# Fitting a Helical Minibinder to NAD(P)H-Hydrate Dehydratase

A tyrosine stood out among the leucines and alanines on one helical face of the target, NAD(P)H-hydrate dehydratase from Paenibacillus. Its side chain offered both a broad aromatic ring and a polar hydroxyl group. An 86-residue minibinder was varied against this enzyme, with each design made from the best one so far, called the template, and compared with it. All structures and binding effects were computed rather than measured, and may be mistaken.

Target sequence: IEDLRAAAEVAKGHKVSGKVTAIVVPGSGRVKLQAEREGLAAGKTALAIGPGMGRFAGDAAWLRAIWTGAPCPLVVDADALNMIADAGGLGAWPQRDGAAILTPHPGEMARLTGLTAREVQRDRIGLARRYAVQHGVTLVLKGARTVTATPAGDVYVNPSGNPGMATGGAGDALAGLIAGLLAQDFDAGLAAALGVYLHGLAGDRAAASRPSPGSMIAGDIINCL

Starting binder sequence: SIEDDVKDLVKKIRKKVDGFDAADVEAGMMAESDEGIETIIELIQATAKTVTEQFPDGSPDEIIELAARTFEVLVSELEEEYEEEQ

## The middle of binder helix 3

The binder was first altered by I44T, and its predicted grip on the target loosened. Neither the starting design nor this one could be placed on the target with confidence, so no contacts explained the loss. Threonine keeps the branching of isoleucine but is smaller and carries a hydroxyl, which suggested that nonpolar surface was useful here.

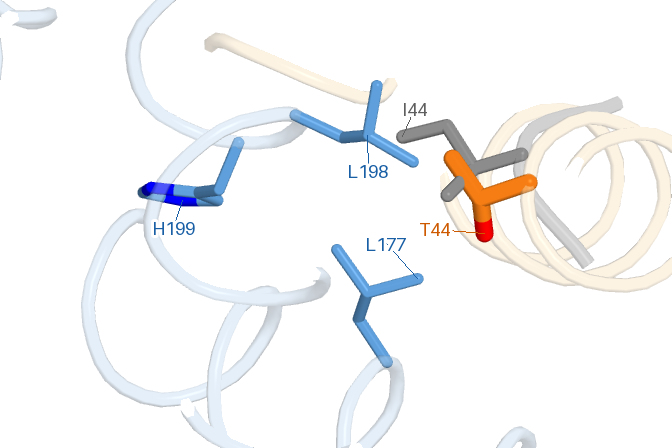
Binder mutation I44T is shown with target L177, L198 and H199, with the old side chain gray, the new one orange and the target residues blue. The close-ups each come from a single predicted structure, whose polar contacts are dashed; the discussion ignores those that don't recur across predictions.

I44V left the modelled hold on the target looser than the template's. Again there was no reliable pose to interpret. Valine is nonpolar but one carbon smaller than isoleucine, so lost volume was a possible cause common to both mutations at this position. The starting design remained the template.

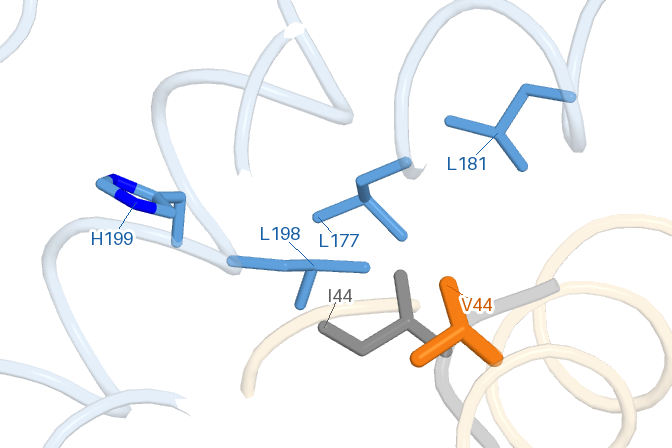
Binder mutation I44V is shown with target L177, L181, L198 and H199.

For I41S, the prediction was a large improvement in binding over the template. The binder now had a well-defined pose, in which its S41 only grazed target L177. So light a contact was unlikely to supply the gain itself. More plausibly, replacing a bulky hydrophobic residue with a small polar one let the rest of the helix settle against the target. This design became the template.

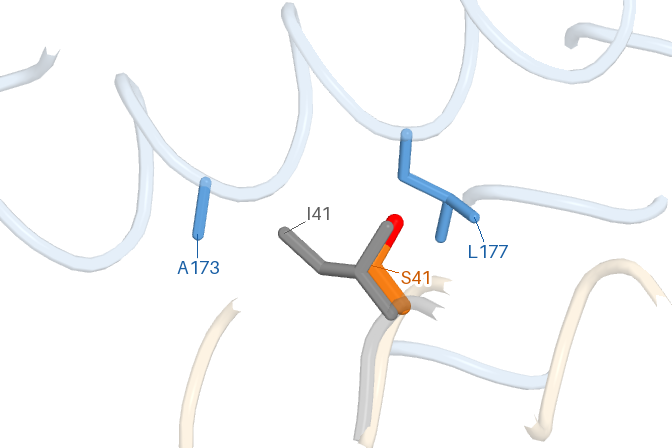
Binder mutation I41S is shown with target A173 and L177.

Given S41A, the binder was expected to bind far worse. Alanine brushed target L177 much as serine had, but elsewhere binder M29 lost its packing against target R205. Since alanine is serine without the hydroxyl, small size alone seemed insufficient at position 41. The hydroxyl probably mattered, although no hydrogen bond to the target accounted for its role.

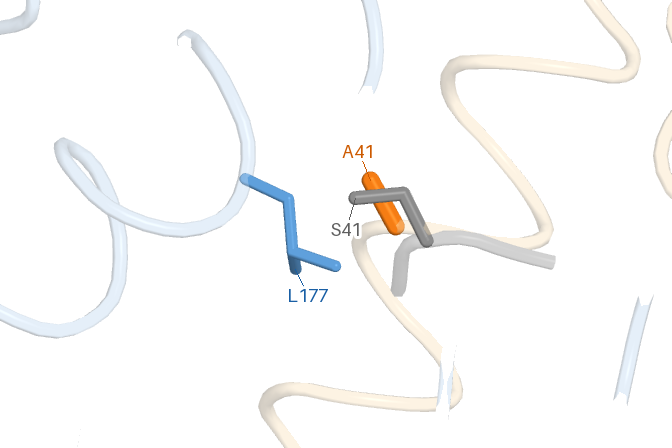
Binder mutation S41A is shown with target L177.

## Contacts across binder helices 2, 3 and 4

Binding was evaluated for M29F/A48L, which hurt it greatly in the prediction. In the template, binder M29 on helix 2 lay against target A202 and R205, while binder A48 on helix 3 met F186 in a target loop. With both mutations, the binder could no longer be placed reliably. Either the rigid phenylalanine ring or the larger leucine could have crowded the interface, and their effects could not be separated.

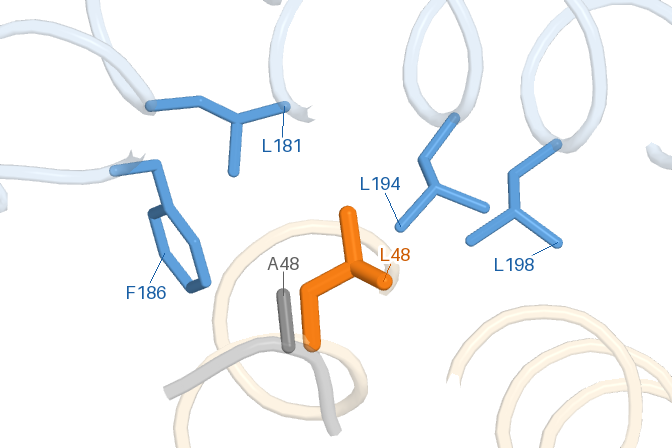
Binder mutation A48L is shown with target L181, F186, L194 and L198.

In silico, I40T/E65D left affinity about the same. On binder helix 3, T40 skimmed target A202 as isoleucine had, while on helix 4 the shorter D65 gave up glutamate's faint contact with target Y197. The pose shifted, and binder S76 gained a hydrogen bond to target R205. These lightly engaged positions may have been tolerant, or small gains and losses may have cancelled. Neither mutation was carried forward.

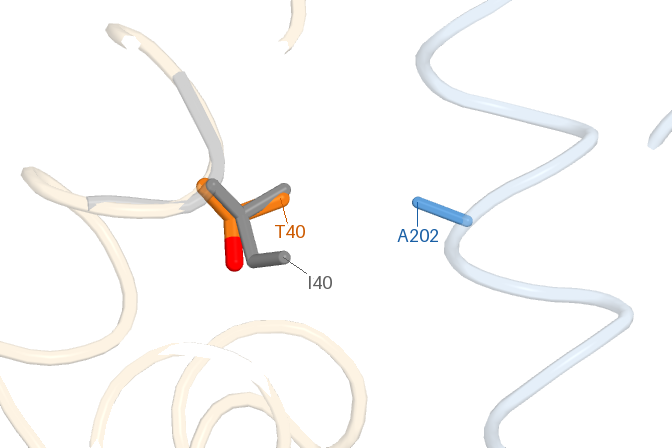
Binder mutation I40T is shown with target A202.

The binder was next altered by A67G, and its computed grip became far looser. Alanine on helix 4 had lightly touched target L194 and L198, whereas glycine kept only the touch on L198, in a shifted pose. Glycine removes a methyl group and makes the backbone more flexible, so both poorer filling of the interface and a less stable helix were plausible costs.

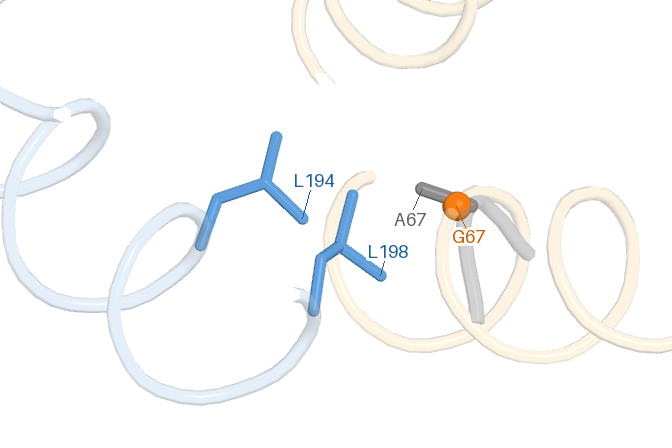
Binder mutation A67G is shown with target L194 and L198.

Q45V/I63M left the predicted hold much looser than the template's. Binder Q45 on helix 3 had done two jobs, packing against target L177, G180 and L181 and hydrogen bonding to target Q184. Valine, short and without a polar group, retained only the packing on target L181. On helix 4, binder I63 had rested against target L190, whereas methionine merely grazed target L190 and L194. Both positions lost packing, so neither could be assigned the whole effect.

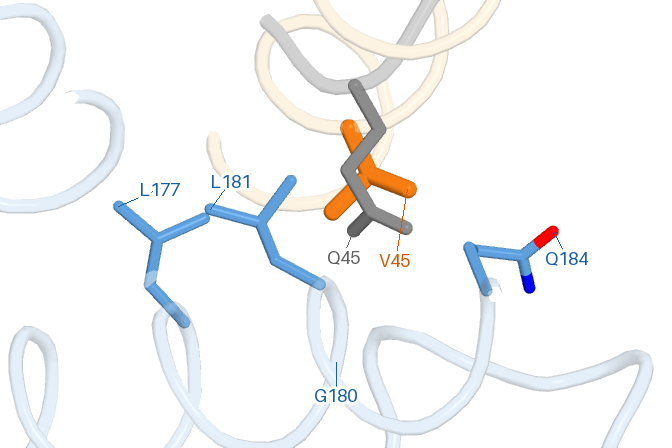
Binder mutation Q45V is shown with target L177, G180, L181 and Q184.

## Around target Y197, Q184 and R205

For A68Q, the computed verdict was greatly weakened binding relative to the template. Binder A68 on helix 4 had packed against target Y197, the tyrosine of the helical face, and with glutamine there no dependable pose emerged. An alanine in contact with an aromatic residue implies a close approach of the helix, which probably left no room for a longer, polar side chain.

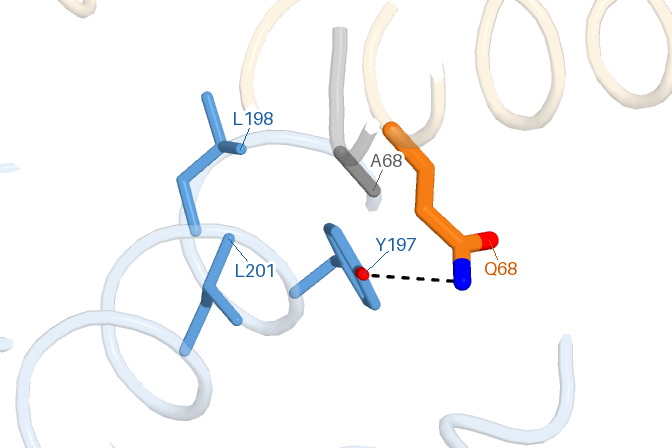
Binder mutation A68Q is shown with target Y197, L198 and L201.

With I40A/A68K, the binder was predicted to bind far worse. The light contact of binder I40 with target A202 and the packing of binder A68 on target Y197 gave way to an uncertain placement. Lysine is long and charged, so the result agreed with a shortage of space at position 68, although I40A might also have contributed.

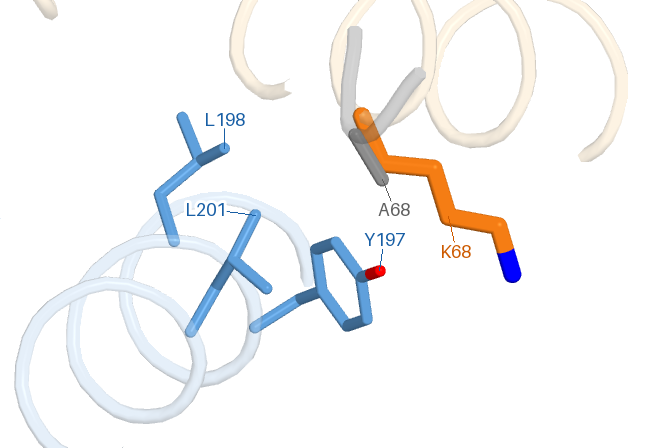
Binder mutation A68K is shown with target Y197, L198 and L201.

Binding was modelled for Q45K, which hurt it severely. Lysine still packed against target G180 and L181 and lay against target Q184, but it lost the contact with target L177 and the hydrogen bond. Binder K49 gained packing on target Q184 without making up the difference. A long side chain was apparently not enough, perhaps because a charged amine could not substitute for glutamine's neutral amide among mostly nonpolar neighbours.

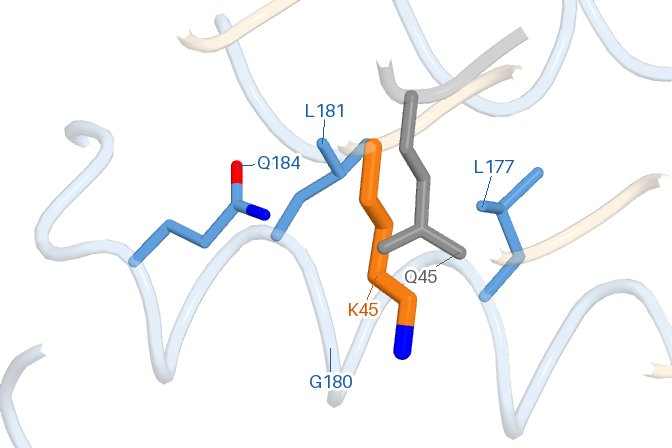
Binder mutation Q45K is shown with target L177, G180, L181 and Q184.

In silico, M29N lowered affinity sharply. Methionine had reached from binder helix 2 to target A202 and R205, whereas asparagine packed on target A206 instead, and the pose moved. Arginine has a nonpolar stem beneath its charged tip, and a long, flexible methionine was probably a better partner for that stem than a short polar amide.

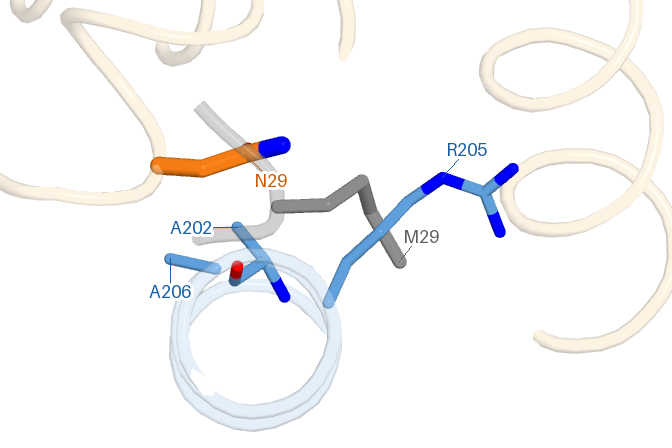
Binder mutation M29N is shown with target A202, R205 and A206.

When the binder was altered by A68D/E72D, its predicted grip loosened greatly. These residues lay one turn apart on helix 4, where A68 had packed on target Y197 and E72 on target L201. The new design had no trustworthy pose. Aspartate at 68 would bring a charge close to the tyrosine, while at 72 it would keep the charge but shorten the reach toward the leucine. Either could have been costly.

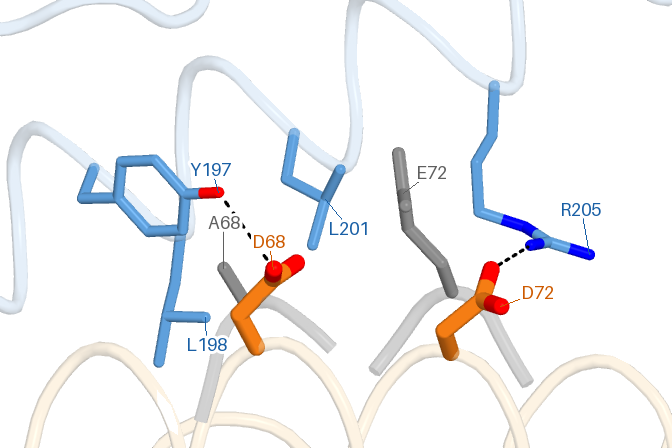
Binder mutations A68D/E72D are shown with target Y197, L198, L201 and R205.

## The target surface from L177 to F186

Q45A left the computed hold far looser than that of the template. Alanine made only glancing contact with target L181 and Q184, in place of glutamine's broad packing and hydrogen bond. Because alanine suits helices and seldom clashes, this design gave the clearest indication that the glutamine side chain itself contributed to the interface.

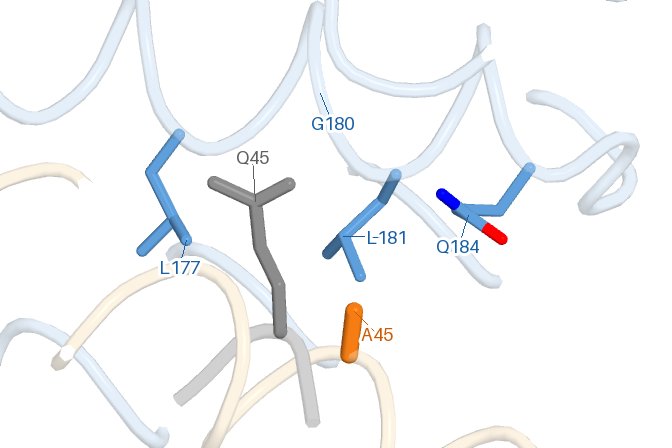
Binder mutation Q45A is shown with target L177, G180, L181 and Q184.

For A48F, the prediction was much weaker binding than the template's. Binder A48 had sat against target F186, and with phenylalanine in its place the binder had no assured position. Two aromatic rings can pack well, but they need space, which seemed to be lacking here. This single mutation also made crowding a credible explanation for the earlier design containing A48L.

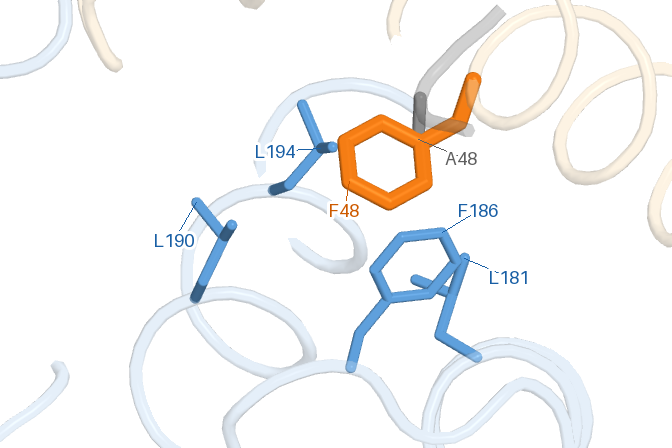
Binder mutation A48F is shown with target L181, F186, L190 and L194.

Given S41Q/Q45D, the binder was expected to bind the target far worse. The light touch of binder S41 on target L177 and the packing and hydrogen bond of binder Q45 could no longer be traced, as the pose became uncertain. The design restored bulk at 41 and put a short, charged residue at 45. Earlier results made both suspect, but did not apportion the loss.

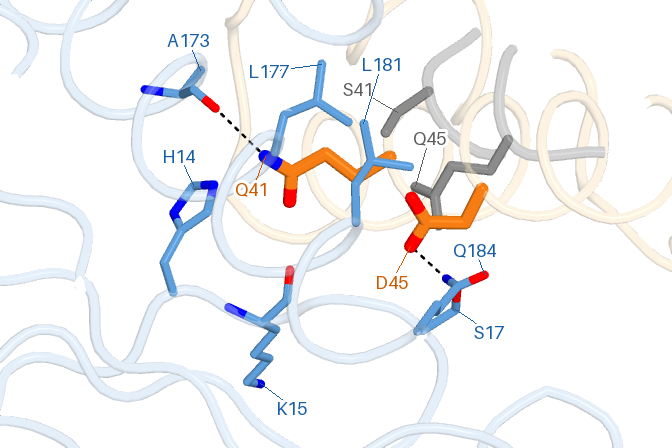
Binder mutations S41Q/Q45D are shown with target residues including A173, L177, L181 and Q184.

## Along binder helix 4 and the interface rim

Binding was evaluated for I64L, which helped it in the prediction. Isoleucine on helix 4 had packed against target Y156, L190, L194 and Y197. Leucine kept both tyrosines and L194 but exchanged L190 for target A193, and neighbouring binder I63 gained packing on target L194. The two side chains have the same size and differ in where they branch, so the gain probably came from shape, perhaps aided by leucine's greater preference for helices. This design became the template, carrying I41S and I64L.

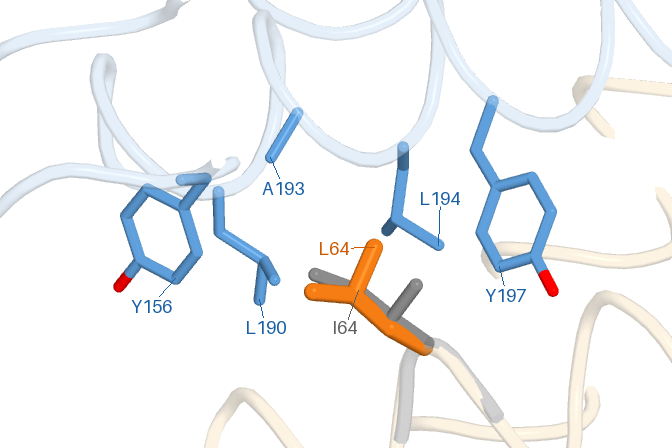
Binder mutation I64L is shown with target Y156, L190, A193, L194 and Y197.

In silico, E38A/V75L raised affinity for the target. Binder position 38 on helix 3 had no persistent target contact as either glutamate or alanine. On helix 4, L75 packed against target R205 as valine had, and the overall pose shifted. These contacts did not explain the gain. Leucine's longer reach or the removal of a charge might have helped, but neither mutation was tested alone. Both were kept.

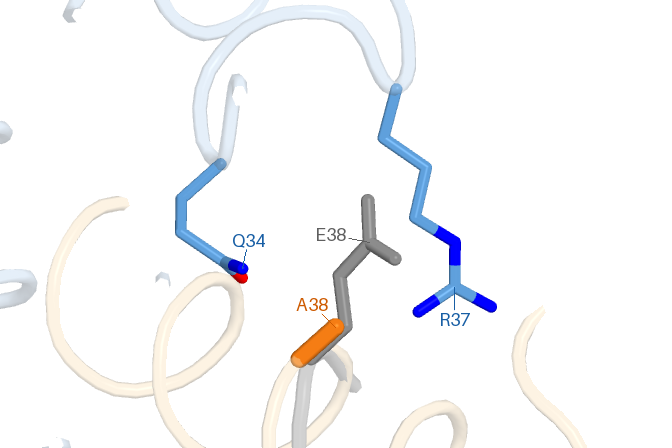
Binder mutation E38A is shown with target Q34 and R37.

## The interface as a whole

The best design carried E38A/I41S/I64L/V75L. It had a confidently modelled interface and was predicted to bind far better than the starting design.

Final binder sequence: SIEDDVKDLVKKIRKKVDGFDAADVEAGMMAESDEGIATISELIQATAKTVTEQFPDGSPDEILELAARTFEVLLSELEEEYEEEQ

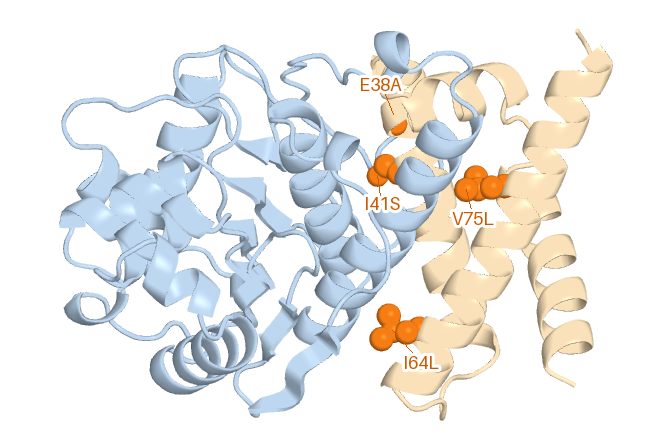
The final complex is shown with the target pale blue, the binder pale orange and the side chains that differ from the start as orange spheres.

The predictions favored a binder that laid helices 3 and 4 closely over the target's nonpolar face. On helix 3, this meant a full-sized isoleucine at 44 against target L177, L198 and H199, and a glutamine at 45 that combined packing with a hydrogen bond to target Q184. On helix 4, it meant leucine at 64, touching target Y156 and Y197. From helix 2, methionine at 29 reached target R205, which binder L75 also met.

Other contacts in the final model were never tested by mutation. Binder F71 covered target L198, L201 and A202, binder K49 hydrogen bonded to the backbone of target Q184, and binder E79 formed a salt bridge with target R205.

The predictions also favored small binder residues at particular points: serine at 41, and alanine at 48, 67 and 68, facing target F186, L198 and Y197 respectively. They disfavored added bulk at 48, longer or charged residues at 68, glycine at 67, smaller side chains at 29 or 44, and every replacement tried for binder Q45.